# Designing a nanobody against an actinomycete methyltransferase-domain protein

The target is a methylated-DNA-[protein]-cysteine S-methyltransferase DNA binding domain-containing protein from Actinomycetes.

Target sequence: MSDRIDPELYAEHVLSCVEQVPRGRVTTYGAIAEVVGAHLGGGGPRQVGSIMASYGGPVPWWRVVRADGSLPASHHDEARQAYLEEGTPLRPSGSVDIRKAFWRPPEIG

Starting nanobody, numbered sequentially along the chain: QVQLVESGGGLVQPGGSLRLSCAASGFSFILADSYWVRQAPGKGPEWLSHMNRRTGDTKYTDSVKGRFTISRDNAKNTLYLQMNSLKPDDTAVYYCVAIRTLLGYREYWGQGTQVTVSS

This is the structural model for those sequences.
């Protein structure tokens, strides 16, 4: 048997990390992957993205952005409303100003 | 395989103290809302204490408030119940309960540990 990460446990840790992102702040797919990967020994930003697409509805998914402050193509109106309500720093383009808004997830273990 | 294993129960005199432990395997307690539940002979279950998975905020039922303290050690993946000023009415089987909801509702119970408060 190979030493593979339990996919359900990985997904739960990703979603738990997203839940911790404060109002008005954001983190990145890469930053989540880094902290969950340090705890469980694997995974990456693409897997985080897949988990968010599949299971992200109940968590503050708009607080997870690409490194440039952008979201995937869908949900832009919903996210913009959330950013305005939470006071999230935005660029004139409407993307998140990552330099001002970035929140580094804490180490899990 | 998820398991919850309680320990630390036993016989104690009124006014005494005990500390219950619940070691978890198969998941981390940071992923679950955690509870202590007791069941005395001939009575239904009493949900004594809750710790919120995200915030760590705690709540207690009135019968134990001020006497019992729920806590968690994330490094040891262990939940605790500190029980002070014990009374004969606290005699019961004490259960650790974990509820995981992020990927659907899942409820796990330990086997329980007996606490007997008697002279």
């Amino acid at each position: 048997m190979s030493d593979r990460i339990d996919p359900e446990l990985y997904a739960e840790h990703v979603l738990s990390c997203v839940e911790q992102v404060p109002r008005g702040r954001v983190t990145t797919y890469g930053a989540i992957a880094e902290v969950v990967g340090a705890h469980l020994g694997g995974g990456g930003p693409r897997q985080v993205g897949s988990i968010m697409a599949s299971y992200g509805g109940p968590v503050p998914w708009w607080r997870v952005v690409r490194a440039d402050g952008s979201l995937p193509a869908s949900h832009h109106d919903e996210a913009r409303q959330a950013y305005l309500e939470e006071g999230t720093p935005l660029r004139p383009s409407g993307s998140v100003d990552i330099r001002k808004a970035f929140w580094r997830p804490p180490e899990i273990g | 395989q998820v398991q919850l294993v309680e320990s630390g129960g036993g016989l104690v005199q009124p006014g005494g103290s005990l500390r219950l432990s619940c070691a978890a395997s198969g998941f981390s307690f940071i992923l679950a809302d955690s509870y202590w539940v007791r069941q005395a002979p001939g009575k239904g279950p009493e949900w004594l204490s809750h710790m919120n998975r995200r915030t760590g905020d705690t709540k207690y039922t009135d019968s134990v408030k001020g006497r019992f303290t729920i806590s968690r050690d994330n490094a040891k993946n262990t939940l605790y119940l500190q029980m002070n000023s014990l009374k004969p009415d606290d005699t019961a089987v004490y259960y650790c309960v974990a509820i995981r909801t992020l990927l659907g509702y899942r409820e796990y119970w330990g086997q329980g540990t007996q606490v007997t408060v008697s002279s």

All structures and outcomes here were computed, with each effect judged by the score of a predicted interface and none confirmed by experiment.

## CDR1 and the CDR3 leucines

The first mutant, S28T, had lower predicted affinity than the starting design, which remained the current lead. Ser28, in the nanobody's CDR1, had only grazed the target's His13 and His39. Threonine keeps the hydroxyl and adds a methyl group close to the backbone, giving bulk without extra reach. The mutant could not be placed confidently on the target, so its contacts offered no explanation.

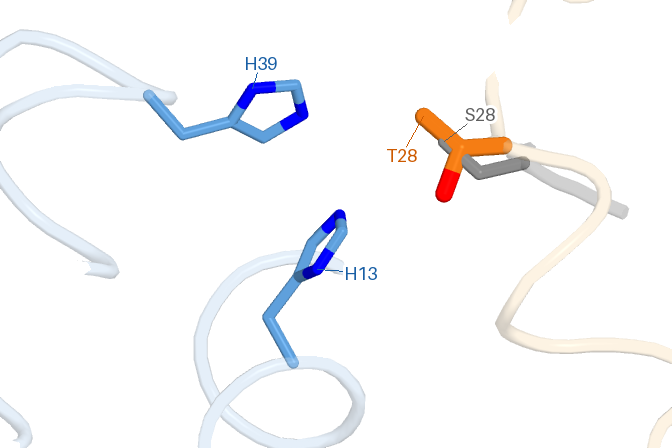
S28T near the target's His13 and His39, with the old side chain in gray, the new one in orange and target residues in blue. Only one of the repeated predictions is pictured each time, with dashes for its possible hydrogen bonds; the description keeps to bonds found in a majority of the models.

L102G+L103I, in CDR3, was also expected to reduce affinity. Leu102 had rested against the target's Leu15 and Ser16, and Leu103 against its Glu8, Ala11, Glu12 and Tyr55. Glycine removes a side chain and loosens the loop, while isoleucine moves the branch point toward the backbone. Either could have spoiled the hydrophobic fit, and no reliable binding mode emerged.

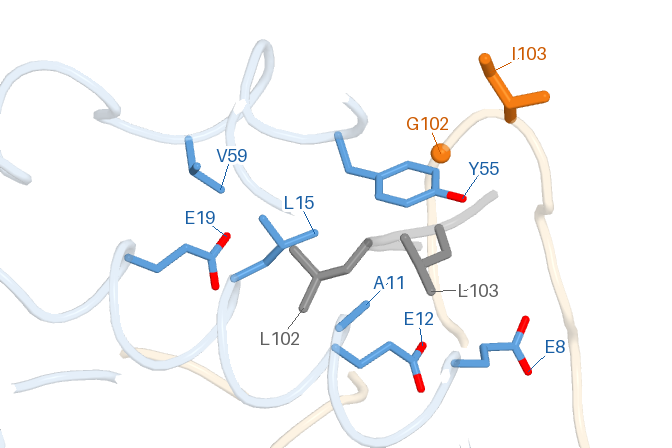
L102G+L103I laid onto the earlier pose, with target residues including Glu8, Glu12, Leu15 and Tyr55.

F29L was inferior by the score and was dropped too. The nanobody's Phe29 had no consistent contact with the target, yet with leucine there the complex became uncertain. The smaller side chain may have changed how CDR1 was supported, but the contacts did not account for the loss.

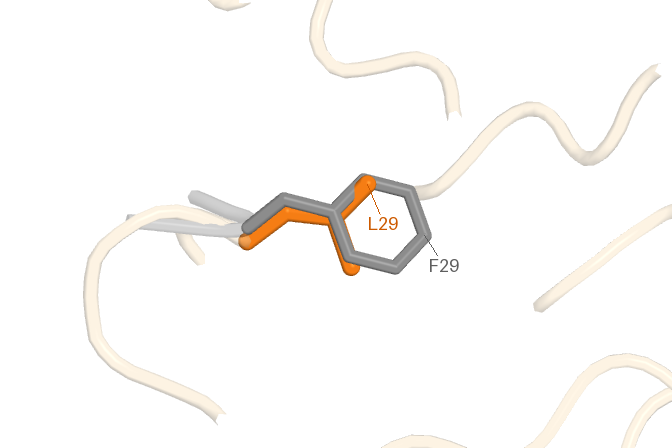
F29L laid onto the earlier pose, with no target residue close enough to be drawn.

## Arginines and the acidic surface

R54L+Y105R was expected to enhance affinity and became the current lead. In CDR2, Arg54 had lain against the target's Glu19 without forming a salt bridge. Leu54 kept that contact and added the target's Gln20, which suggests that a nonpolar side chain was enough here. CDR3 position 105 had no steady contact as either tyrosine or arginine, although a positive charge could suit an acidic target from a distance. The gain could not be assigned to either mutation alone.

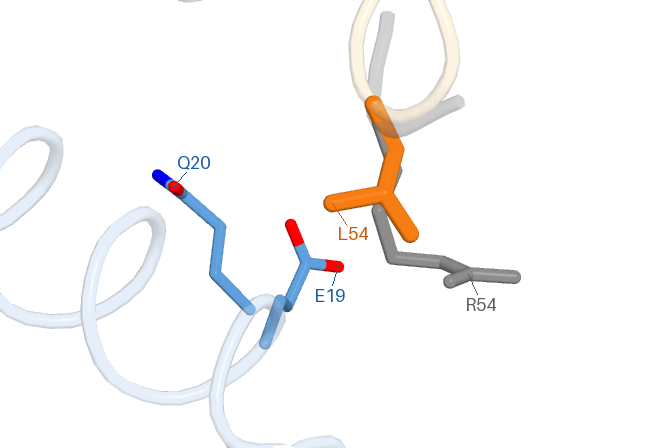
R54L beside the target's Glu19 and Gln20.

With R53N+R100H, predicted affinity was far lower. Both of these nanobody arginines had formed salt bridges, Arg53 in CDR2 with the target's Glu19 and Arg100 in CDR3 with its Glu12. Asparagine is short and neutral, and histidine is mostly uncharged at neutral pH. The mutant had no dependable pose, plausibly because neither replacement could reproduce the charge pairing.

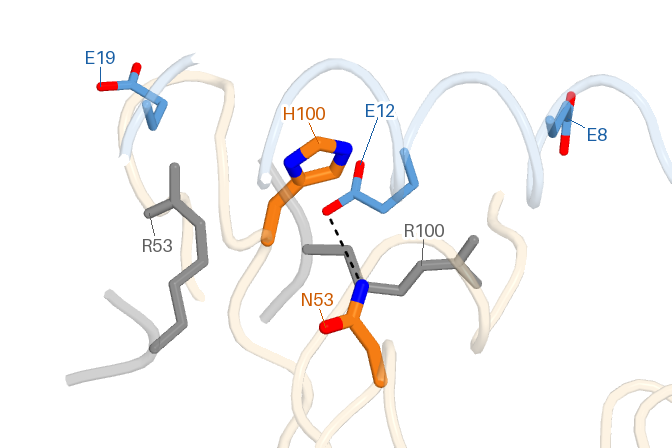
R53N+R100H with the target's Glu8, Glu12 and Glu19.

## The histidine patch and CDR2

S28E was superior by the score and took over as the current lead. Serine had merely brushed the target's Leu9, His13 and His39, whereas Glu28 packed against all three and hydrogen-bonded to both histidines. Its longer side chain probably supplied the reach that serine and threonine lacked, ending in a carboxylate well suited to accepting hydrogen bonds.

Other contacts shifted as well. The nanobody's Leu102 gained the target's Glu12, Leu103 picked up Ala11, and Arg106 added a salt bridge to Glu12, while Ile30 lost His13.

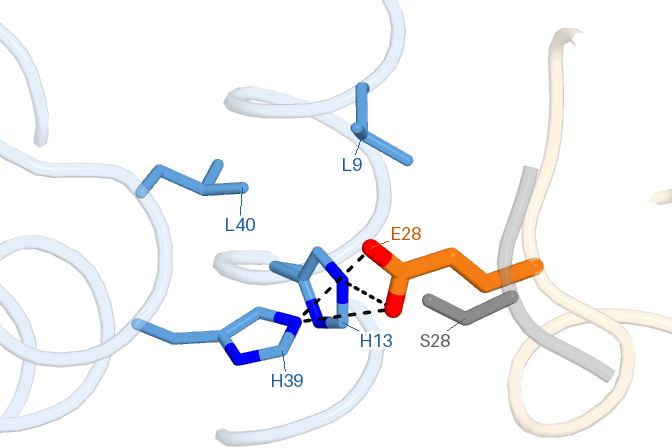
S28E among the target's Leu9, His13, His39 and Leu40.

L31S+L54S was expected to reduce affinity sharply. Leu31, in CDR1, had packed against the target's Glu12 and His13, and the small serine scarcely reached them. In CDR2, Leu54 had been only lightly touching the target's Ser16, Glu19 and Gln20 in the current lead, and Ser54 made a hydrogen bond to Glu19. That bond did not rescue the pair. Lost packing at position 31 is a likely cause, though neither mutation was tested separately.

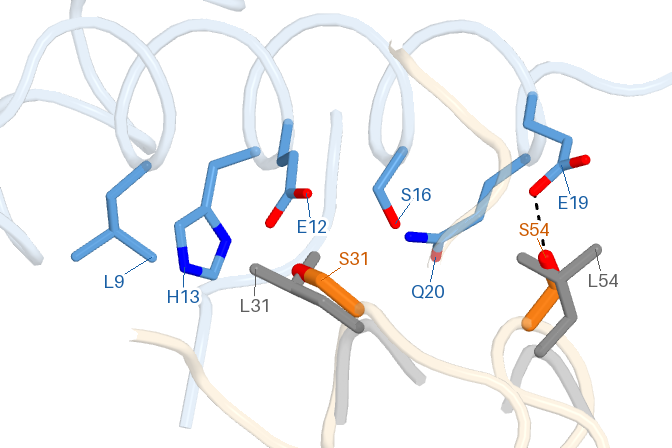
L31S+L54S with target residues including Glu12, His13, Ser16, Glu19 and Gln20.

N52D left predicted affinity essentially unchanged and was not kept. Neither asparagine nor aspartate at this CDR2 position made a lasting contact with the target. The added negative charge apparently sat too far from the interface to matter.

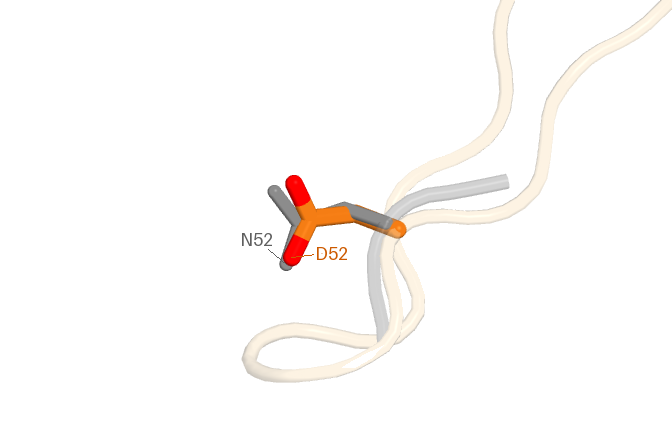
N52D, with no target residue near enough to be drawn.

## CDR3 against the helical face

L102W+R106Y was far inferior by the score, and its placement on the target was uncertain. Leu102 had fitted against the target's Glu12, Leu15 and Ser16, where tryptophan may be too bulky. Arg106 had formed salt bridges with the target's Glu8 and Glu12, which a neutral tyrosine cannot do. Crowding, lost charge or both could explain the drop.

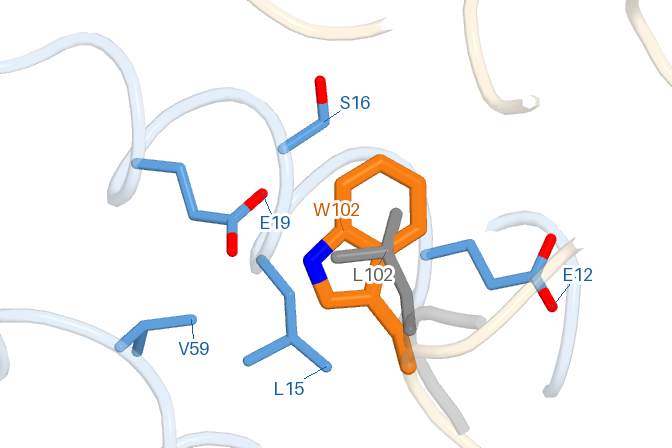
The L102W mutation, with target residues including Glu12, Leu15 and Ser16.

For F29L+L102I, predicted affinity was higher, and this mutant became the current lead. Leu29, like Phe29, made no steady contact. Ile102 kept the packing on the target's Glu12 and Leu15 but gave up Ser16, and the neighboring Leu103 lost the target's Ala11, so the contacts did not explain the improvement.

Because F29L alone had been unfavorable, it is tempting to credit isoleucine, whose branching might steady the loop. However, that earlier test used a different background, and L102I was never tried alone. Both mutations were carried forward.

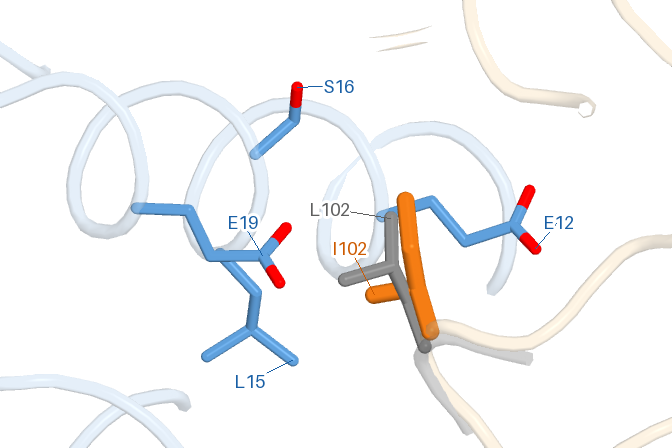
The L102I mutation beside the target's Glu12, Leu15, Ser16 and Glu19.

I102V+L103Y was expected to reduce affinity by a wide margin. Valine is one carbon smaller than Ile102 and may have covered the target's Glu12 and Leu15 less well. Leu103 had nestled among the target's Glu8, Glu12, Leu15 and Tyr55, a space that might not accept a long, rigid ring. No trustworthy pose was available to distinguish these possibilities.

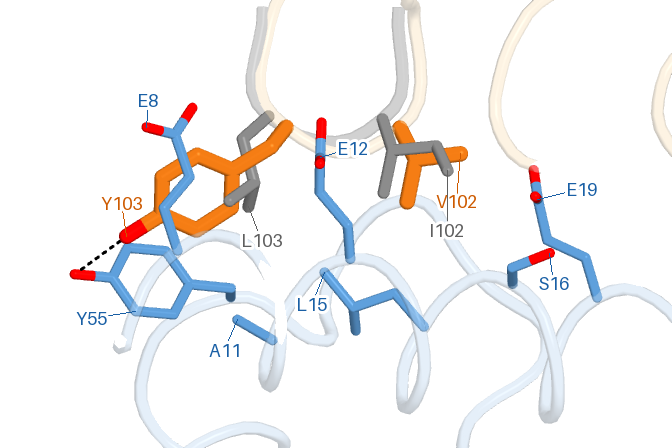
I102V+L103Y with target residues including Glu8, Glu12, Leu15 and Tyr55.

## Position 28 and the CDR3 contacts

E28T+I102L had much lower predicted affinity, and the nanobody was modelled in a different pose. Glu28 had held the target's His13 and His39 by hydrogen bonds and packed on its Leu9. Thr28 instead lay against the target's Pro58 and hydrogen-bonded to its Glu19, including through the backbone. Leu102 touched the target's Glu12 and His13, where Ile102 had touched Glu12 and Leu15.

Since leucine at 102 had been compatible with the original pose, losing Glu28 is the more plausible trigger, though the pair does not prove it.

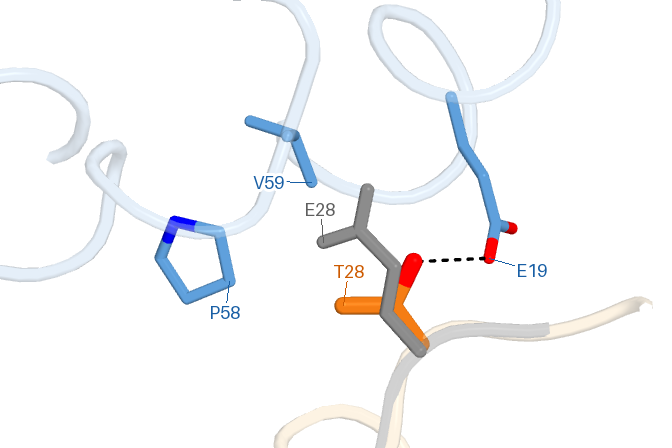
E28T near the target's Glu19, Pro58 and Val59, with the old binder laid onto the new pose.

R100L, a single mutation, was far inferior by the score. In the current lead, Arg100 formed salt bridges with both Glu8 and Glu12 of the target, while Leu100 made no steady contact at all. The nanobody's Ile102 gained packing on the target's Glu19, and its Glu28 lost packing on His13. The result suggests that Arg100 both supplied charge pairing and helped hold the surrounding interface in place.

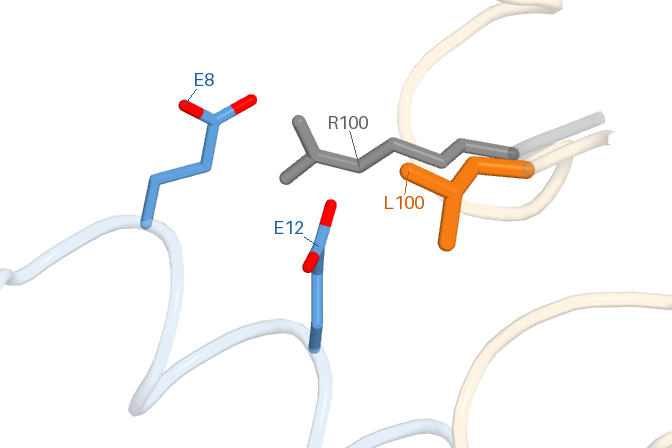
R100L opposite the target's Glu8 and Glu12.

R100W was likewise expected to reduce affinity greatly, and it yielded no convincing complex. Tryptophan is large and can donate a hydrogen bond, but it has no charge to offer the target's Glu8 and Glu12. Together with the leucine mutant and the earlier pair containing histidine, this pointed to a need for a long, positively charged side chain.

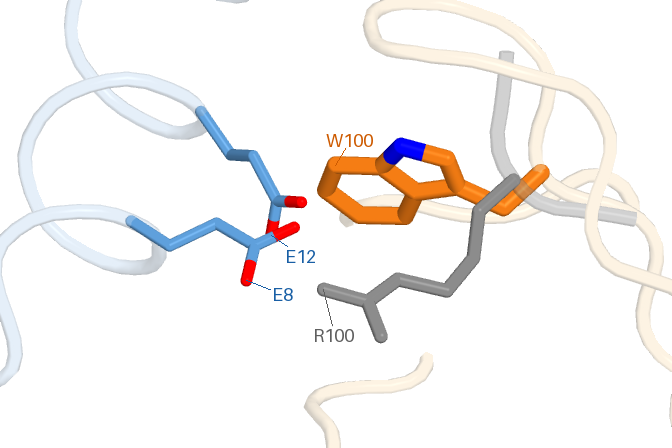
R100W opposite the target's Glu8 and Glu12.

## Leucines 31 and 103

Predicted affinity was far lower for L31D+L103K, which had no well-defined pose. Aspartate replaced Leu31's packing surface against the target's Glu12 and His13 with a short side chain that could repel Glu12. Lysine at 103 might seem a match for the target's Glu8 and Glu12, but Leu103 had also packed on its Leu15 and Tyr55. Partly burying a charge there could be costly.

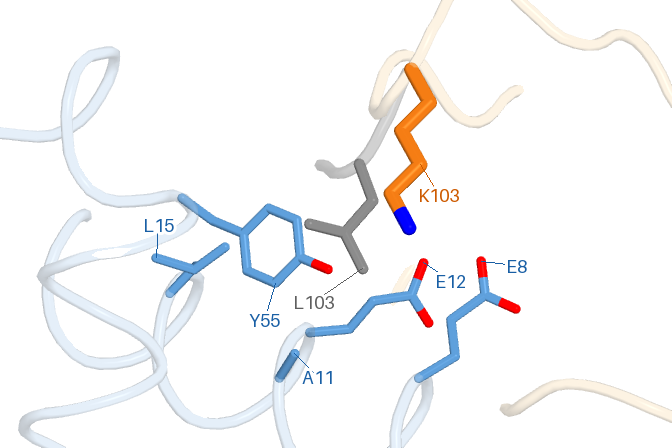
The L103K mutation laid onto the earlier pose, with the target's Glu8, Ala11, Glu12, Leu15 and Tyr55.

L31P+L103Q was also far inferior by the score, again without a credible binding mode. Proline restricts the backbone and lacks Leu31's reach toward the target's Glu12 and His13. Glutamine is close to Leu103 in size but brings a polar amide to the target's Leu15 and Tyr55. Either mutation could have undermined the packing, and the current lead stood.

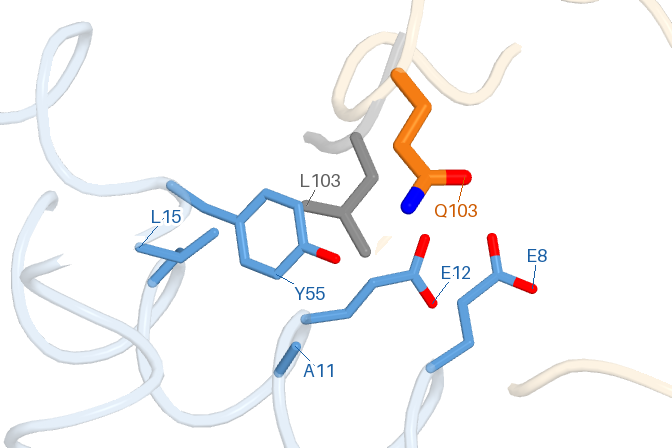
The L103Q mutation laid onto the earlier pose, with the target's Glu8, Ala11, Glu12, Leu15 and Tyr55.

## The whole interface

The best design carried S28E+F29L+R54L+L102I+Y105R. It was far superior to the starting nanobody by the score, and its interface was predicted with confidence.

Final sequence: QVQLVESGGGLVQPGGSLRLSCAASGFELILADSYWVRQAPGKGPEWLSHMNRLTGDTKYTDSVKGRFTISRDNAKNTLYLQMNSLKPDDTAVYYCVAIRTILGRREYWGQGTQVTVSS

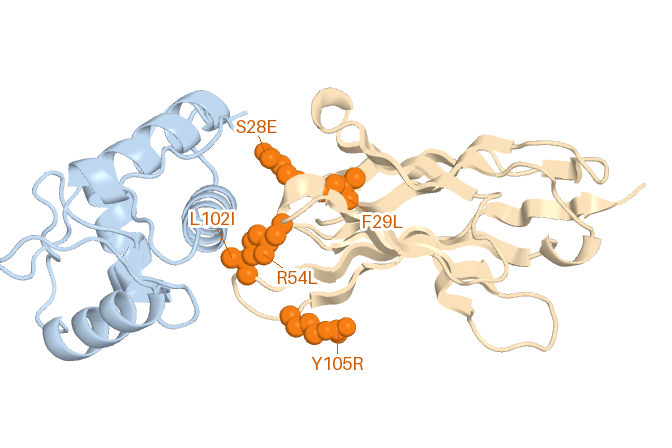
The final complex, with the target in pale blue, the nanobody in pale orange and the side chains that differ from the start as orange spheres.

The predictions favor a binder that meets this target's acidic, helical face with long positive side chains. The nanobody's Arg100 and Arg106 paired with the target's Glu8 and Glu12, and Arg53 with its Glu19. The evidence is strongest for Arg100, since the other two were only changed in pairs. At the target's His13 and His39, the preference is for a long hydrogen-bond acceptor, which Glu28 provided while also packing on Leu9.

Around these polar anchors, the predictions favor medium-sized aliphatic side chains: Leu31 against the target's Glu12 and His13, Ile102 against its Glu12 and Leu15, and Leu103 among its Glu8, Glu12, Leu15 and Tyr55. Leu54 was accommodated beside the target's Glu19, while Leu29 and Arg105 were carried along without steady contacts.

The changes to avoid are neutralizing the salt-bridging arginines and shortening Glu28. Paired mutations also argue against polar residues or proline at 31, very small or bulky residues at 102, and any of the tested replacements for Leu103.